A binder that settles on the strands of a folded protein has to solve a chemical problem: the polar groups it covers lose their water and need new partners. On carbon monoxide dehydrogenase subunit G, a bacterial protein, the site in question mixed small residues with charged ones along several strands. The binder was a nanobody, numbered here sequentially along its chain, as is the target. Every structure and outcome described was predicted by computation, and none was measured.

Target sequence: MQHASRSPMKLSGAYRFDVPRARLWQTLMDTSVVGSCIPGVSAFTPLGGDRYEIELSVRVGIVSGSYKGTLAITDAVEPESYRMTVEGSGARTEIRGSGSLALADDDEGTELSFEGDVQVTGVLARVGQRLMGTVAKSQIDRFFDCLRAKAAEG

Starting nanobody: QVQLVESGGGSAQPGGSLRLSCAVSGSISIILSAGWFRQAPGKQRELVARIKRSSRKINYADSVKGRFTISRDNGWNTVYLQSNSLKPEDSAVYYCNVVSFDFSRRSKEDYWGQGTQVTVSS

Each mutant was made from, and compared with, the best design up to that point, called the parent sequence. Mutations always refer to the binder, whose contacts came from its three variable loops, CDR1, CDR2 and CDR3.

## I30L/F103Y

I30 in CDR1 rested on target S12, G13 and A14, while F103 in CDR3 spanned target S100 to A102 and S113 to E115. When I30L/F103Y was put into the binder, predicted affinity fell sharply, and no reliable complex emerged. Shifted branching or an added hydroxyl may have spoiled a close fit, but the two could not be separated.

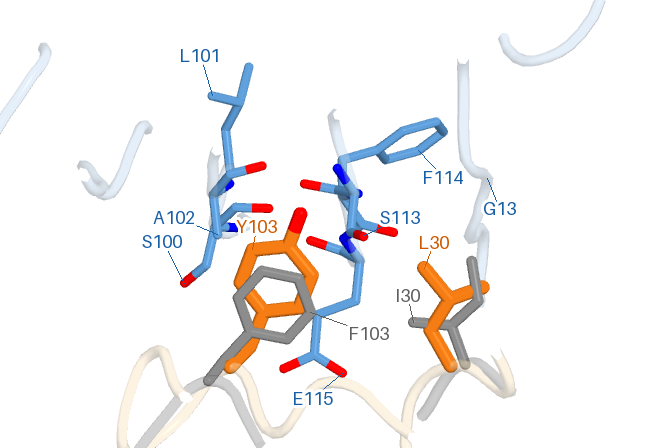
I30L/F103Y laid onto the parent's pose near target G13, A102 and F114, with old side chains gray, new ones orange and target residues blue. Dashes in these pictures mark polar contacts in a single prediction; the text counts only contacts that most of the models share.

## S29R

S29 in CDR1 made a hydrogen bond to target E115. The predicted effect of S29R was favorable for binding, and the mutant became the parent sequence. The arginine formed salt bridges with target E115 and D117 and hydrogen bonds to the backbone of L11 and G116, while its own backbone bonded to S12. Length and positive charge probably let it serve two carboxylates at once.

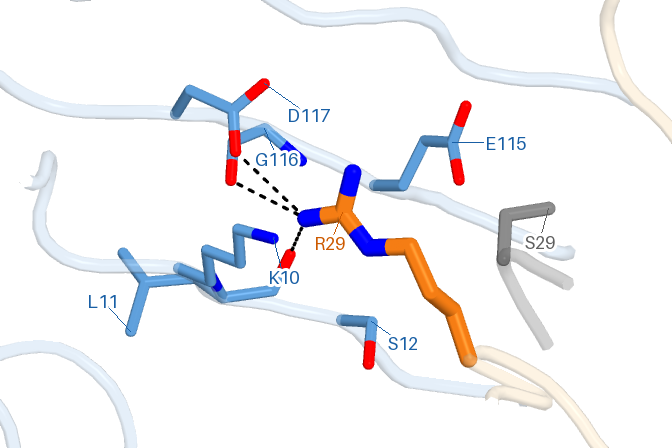
S29R beside target L11, S12, E115, G116 and D117.

## K52F/K108R

K52 in CDR2 formed salt bridges with target D106 and D107, whereas K108 in CDR3 only grazed target A104 and D105. The predicted affinity conferred by K52F/K108R trailed far behind that of the parent sequence, with no dependable binding geometry. Phenylalanine cannot pair with aspartates, which made K52F the likelier cause, though it was not tested alone.

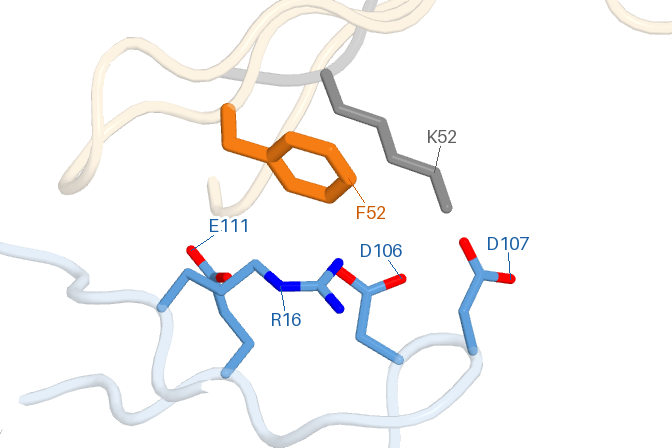
K52F near target R16, D106, D107 and E111.

## S54K

S54 in CDR2 lay against target R16 and hydrogen-bonded to target E111. With S54K, modelled affinity went steeply down, and the nanobody could not be placed with confidence. Although lysine might have paired with E111, the space probably suited only a small side chain, and R16 carried the same charge.

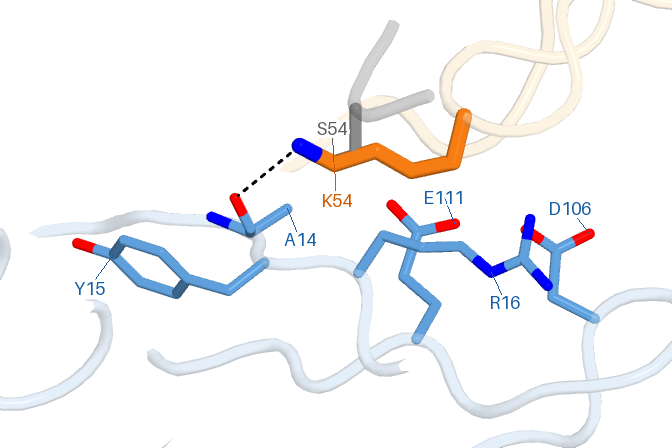
S54K among target A14, Y15, R16 and E111.

## F101Y/F103I

In CDR3, F101 covered target A102 and S113, next to the broader patch under F103. When F101Y/F103I was introduced, predicted affinity dropped heavily and the complex became uncertain. Isoleucine may have been unable to replace a flat ring lying across two strands, but this pair alone could not assign the blame.

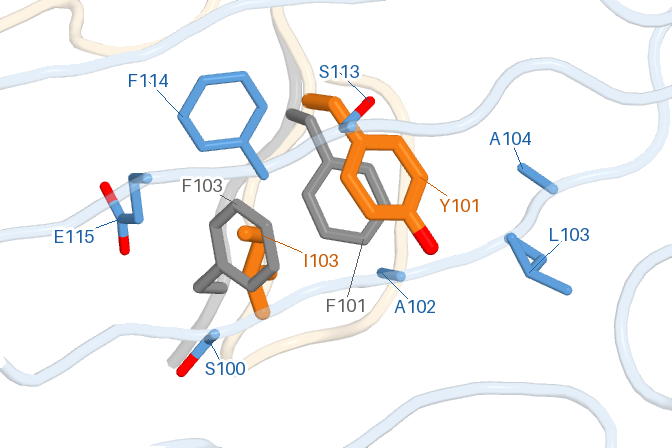
F101Y/F103I over target S100, A102, S113, F114 and E115.

## I30V/I31R

Binder I30 now touched target S12 and S113, and its neighbor I31 had no steady contact. The computed effect of I30V/I31R on binding was favorable, and both mutations were carried forward. V30 kept the S113 contact, R31 merely brushed target A14, and binder S54 gained packing against A14 and E111. A small resettling of the loops may have helped, though neither mutation could be credited individually.

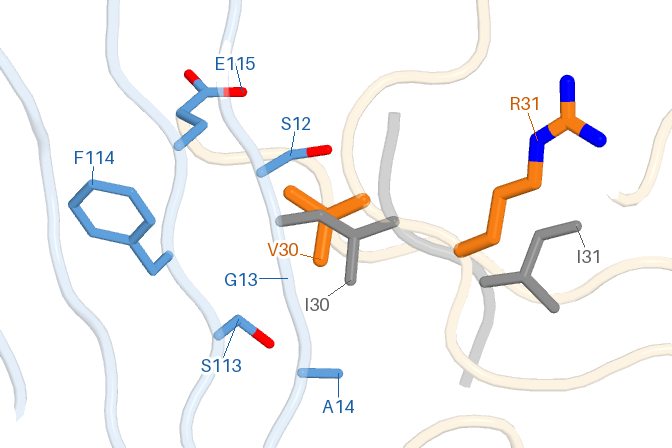
I30V/I31R near target S12, G13, A14 and S113.

## V30I/S54D

V30 sat on target S113, and S54 fitted against target A14, Y15, R16 and E111, still bonding to the last. The predicted affinity of V30I/S54D fell far short of the parent's, and no convincing complex formed. Since isoleucine had served at position 30 earlier, suspicion fell on the aspartate, which would have brought a negative charge up to E111.

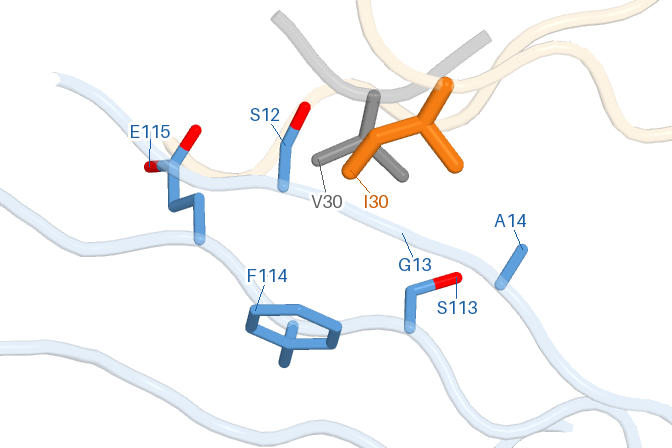
V30I near target S12, A14 and S113.

## R29E/V30L

R29 held its salt bridges to target E115 and D117, with V30 nearby on S113. For R29E/V30L, predicted affinity was far lower, and the binding geometry was unresolved. Reversing the charge presumably turned two attractions into repulsions, although leucine at position 30 may also have contributed.

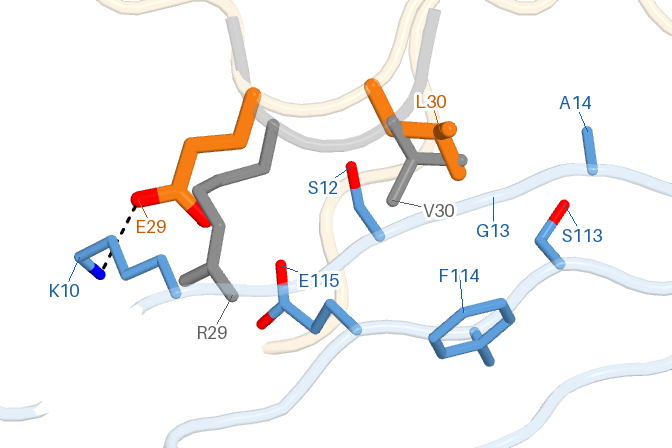
R29E/V30L near target K10, S12, S113 and E115.

## L32K/S55Y

L32 in CDR1 made only glancing contact with target A14, E111 and S113, and S55 in CDR2 leaned on target R16. Once L32K/S55Y was in the binder, modelled affinity fell a long way, leaving no trustworthy arrangement. The old contacts explained little, though a new charge or a bulky ring might have disturbed the loops.

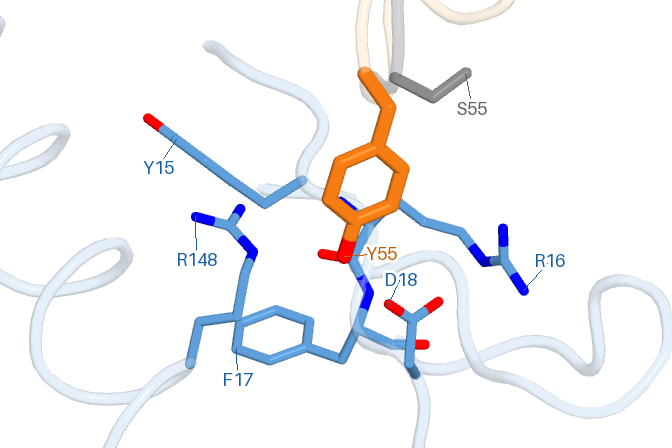
S55Y laid onto the parent's pose near target Y15, R16, F17 and D18.

## F101T

The ring of F101 lay over target A102 and S113. The predicted effect of F101T was unfavorable for binding. Threonine made a hydrogen bond to S113 but gave up the ring's packing, and binder V30 also lost touch with S113. Binder R106 gained a contact with target V77, yet the new interactions apparently did not repay the lost surface.

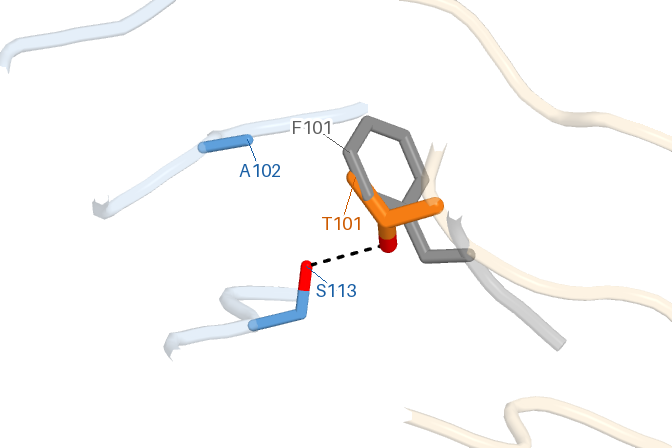
F101T beside target A102 and S113.

## F101N

The same phenylalanine, on target A102 and S113, was next replaced by asparagine. The computed affinity conferred by F101N trailed that of the parent sequence. Again a hydrogen bond to S113 appeared, and again the packing of positions 101 and 30 was lost. Two polar replacements thus suggested that covering this patch mattered more than bonding to its hydroxyl.

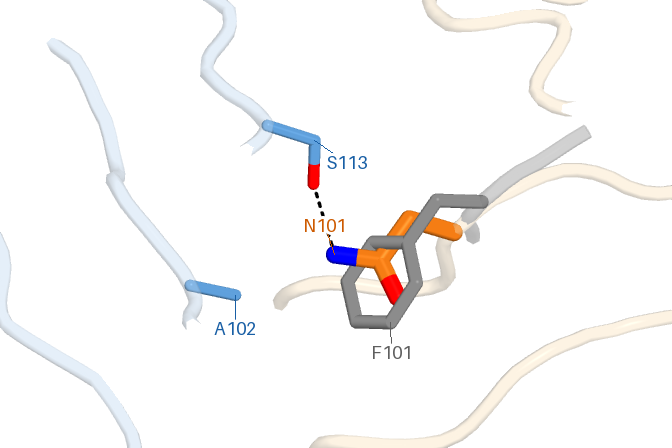
F101N beside target A102 and S113.

## R31P/K108R

R31 scarcely reached target A14, while K108 had by now formed a salt bridge with target E111. With R31P/K108R, predicted affinity went up greatly, and this mutant became the parent sequence. R108 kept the salt bridge and added a hydrogen bond to the backbone of target D105. P31 only brushed target S12, but binder V30 moved from S113 onto S12, and binder R53 gained hydrogen bonds to that serine's side chain and backbone. Proline may have stiffened CDR1 while arginine bridged two partners, but their shares remained unknown.

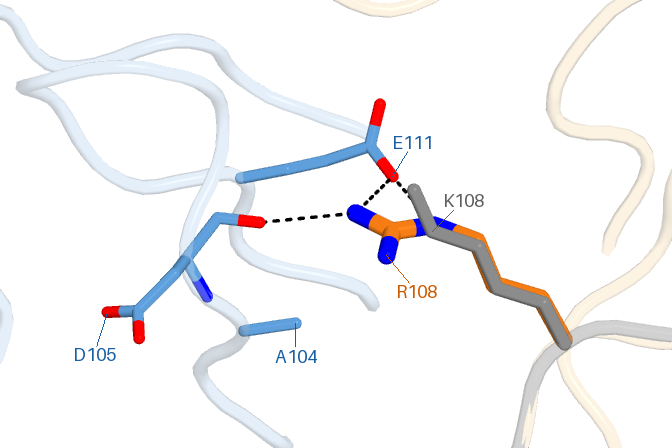
K108R beside target A104, D105 and E111.

## S54Q/F103P

S54 had added a backbone-to-backbone hydrogen bond with target R16 to its earlier contacts, and F103 still spanned its two target strands. When S54Q/F103P was put into the binder, predicted affinity fell drastically, and no credible complex was found. Glutamine may have crowded a tight space, and proline both removed the aromatic ring and constrained the loop, so either could have sufficed.

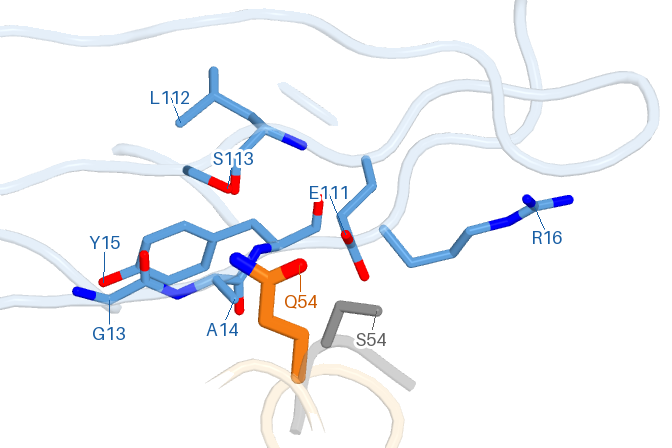
S54Q laid onto the parent's pose near target A14, Y15, R16 and E111.

## F101Y/E109D

F101 rested on target A102 and S113, and E109 in CDR3 had no lasting contact. The modelled effect of F101Y/E109D was about neutral for binding, and the parent sequence was retained. Tyrosine packed on the same two residues, while D109 stayed clear of the target. An aromatic ring seemed to be what position 101 needed, which pointed to F103I as the likelier problem in the earlier F101Y/F103I mutant.

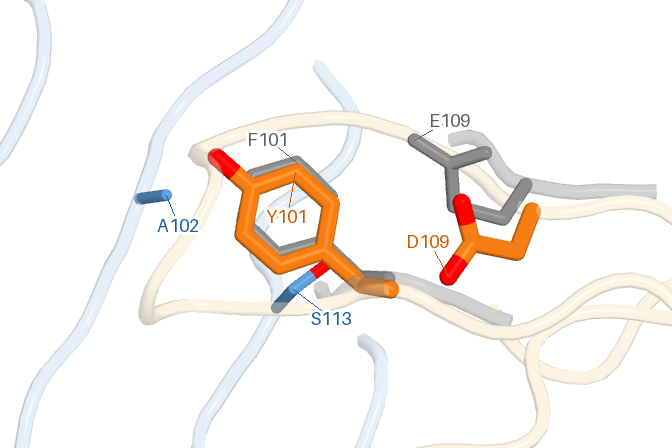
F101Y/E109D, with target A102 and S113 drawn.

## R108M

R108 linked target E111 to the backbone of target D105. The predicted affinity conferred by R108M lay far below that of the parent sequence. Methionine lost both interactions and only skimmed target A104. Binder R53 and V30 also let go of target S12, and new hydrogen bonds from binder R106 to target D75 and S81 did not compensate. The charged group at position 108 therefore appeared to steady distant parts of the interface as well.

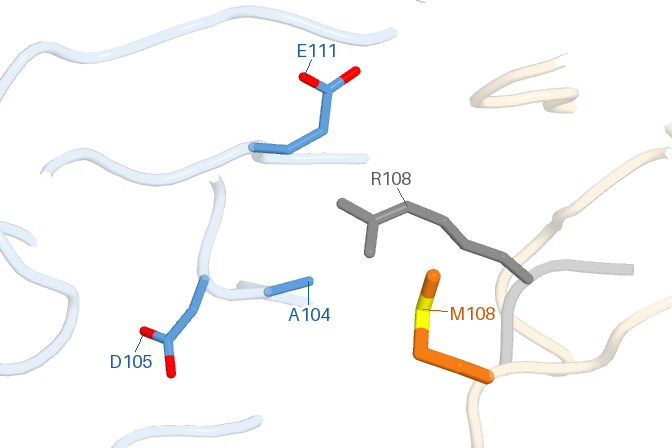
R108M near target A104, D105 and E111.

## V30I/R108K

V30 lay against target S12, and R108 engaged target D105 and E111. For V30I/R108K, computed affinity was down by a wide margin, with no well-defined complex. Both residues had been tolerated in earlier parents, so context evidently mattered. Beside P31 there may have been less room for isoleucine, or lysine may have failed to reach both of the arginine's partners.

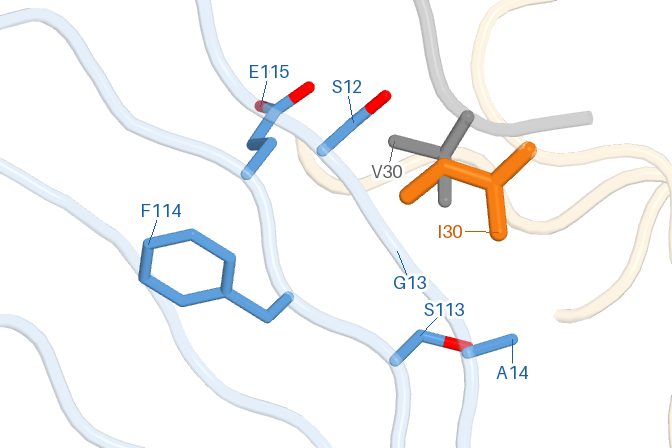
V30I near target S12, G13, A14 and S113.

## R53Y/S55A

R53 in CDR2 hydrogen-bonded to target S12 and lay across G13 and A14, despite the like charge of target K137 nearby. S55 had only slight contact with target R16. When R53Y/S55A was introduced, predicted affinity fell markedly. A55 packed against R16, but Y53 barely reached A14 and K137. Binder V30 left S12, and binder S54 lost its backbone bond to R16 and its packing on E111. Losing the arginine's hydrogen bonds probably outweighed any relief from repulsion, although S55A may have played a part.

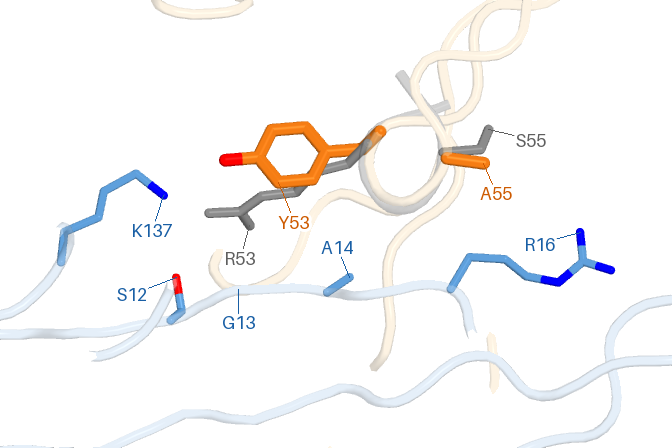
R53Y/S55A near target S12, G13, A14, R16 and K137.

## What the site asked for

The best design overall came from the R31P/K108R mutant and differed from the start by S29R/I30V/I31P/K108R. Its modelled interface was confident, and its predicted binding was far better than that of the starting nanobody.

Final nanobody: QVQLVESGGGSAQPGGSLRLSCAVSGSIRVPLSAGWFRQAPGKQRELVARIKRSSRKINYADSVKGRFTISRDNGWNTVYLQSNSLKPEDSAVYYCNVVSFDFSRRSREDYWGQGTQVTVSS

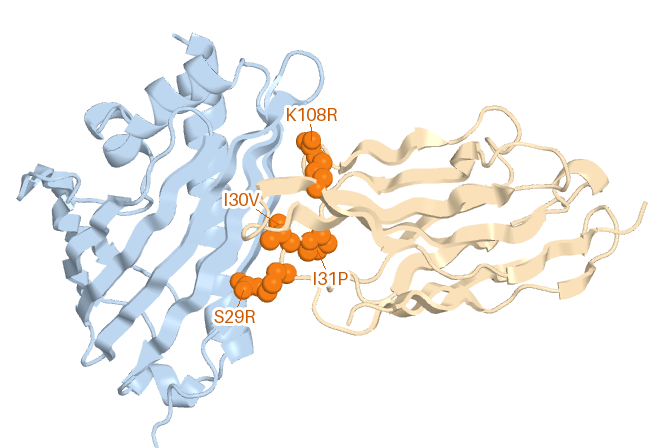
The final complex, with the target pale blue, the binder pale orange and the side chains that differ from the start shown as orange spheres.

The predictions favored positive side chains facing the target's carboxylates: binder R29 at E115 and D117, K52 at D106, and R108 at E111. Arginine seemed especially suited where it could also bond to the target's backbone, as R29 and R108 did and as R53 did at S12. The evidence was most direct at positions 29 and 108, which were each mutated alone.

Across the strands bearing target A102 and S113, the predictions favored aromatic rings, with phenylalanine or tyrosine at binder position 101 and phenylalanine at 103, although 103 was only changed in pairs. They also favored a small serine at 54, close against target A14 to R16, and valine followed by proline at 30 and 31. The changes to avoid, by the same predictions, were removing or reversing the positive charges, enlarging position 54, and trading aromatic coverage for a lone hydrogen bond.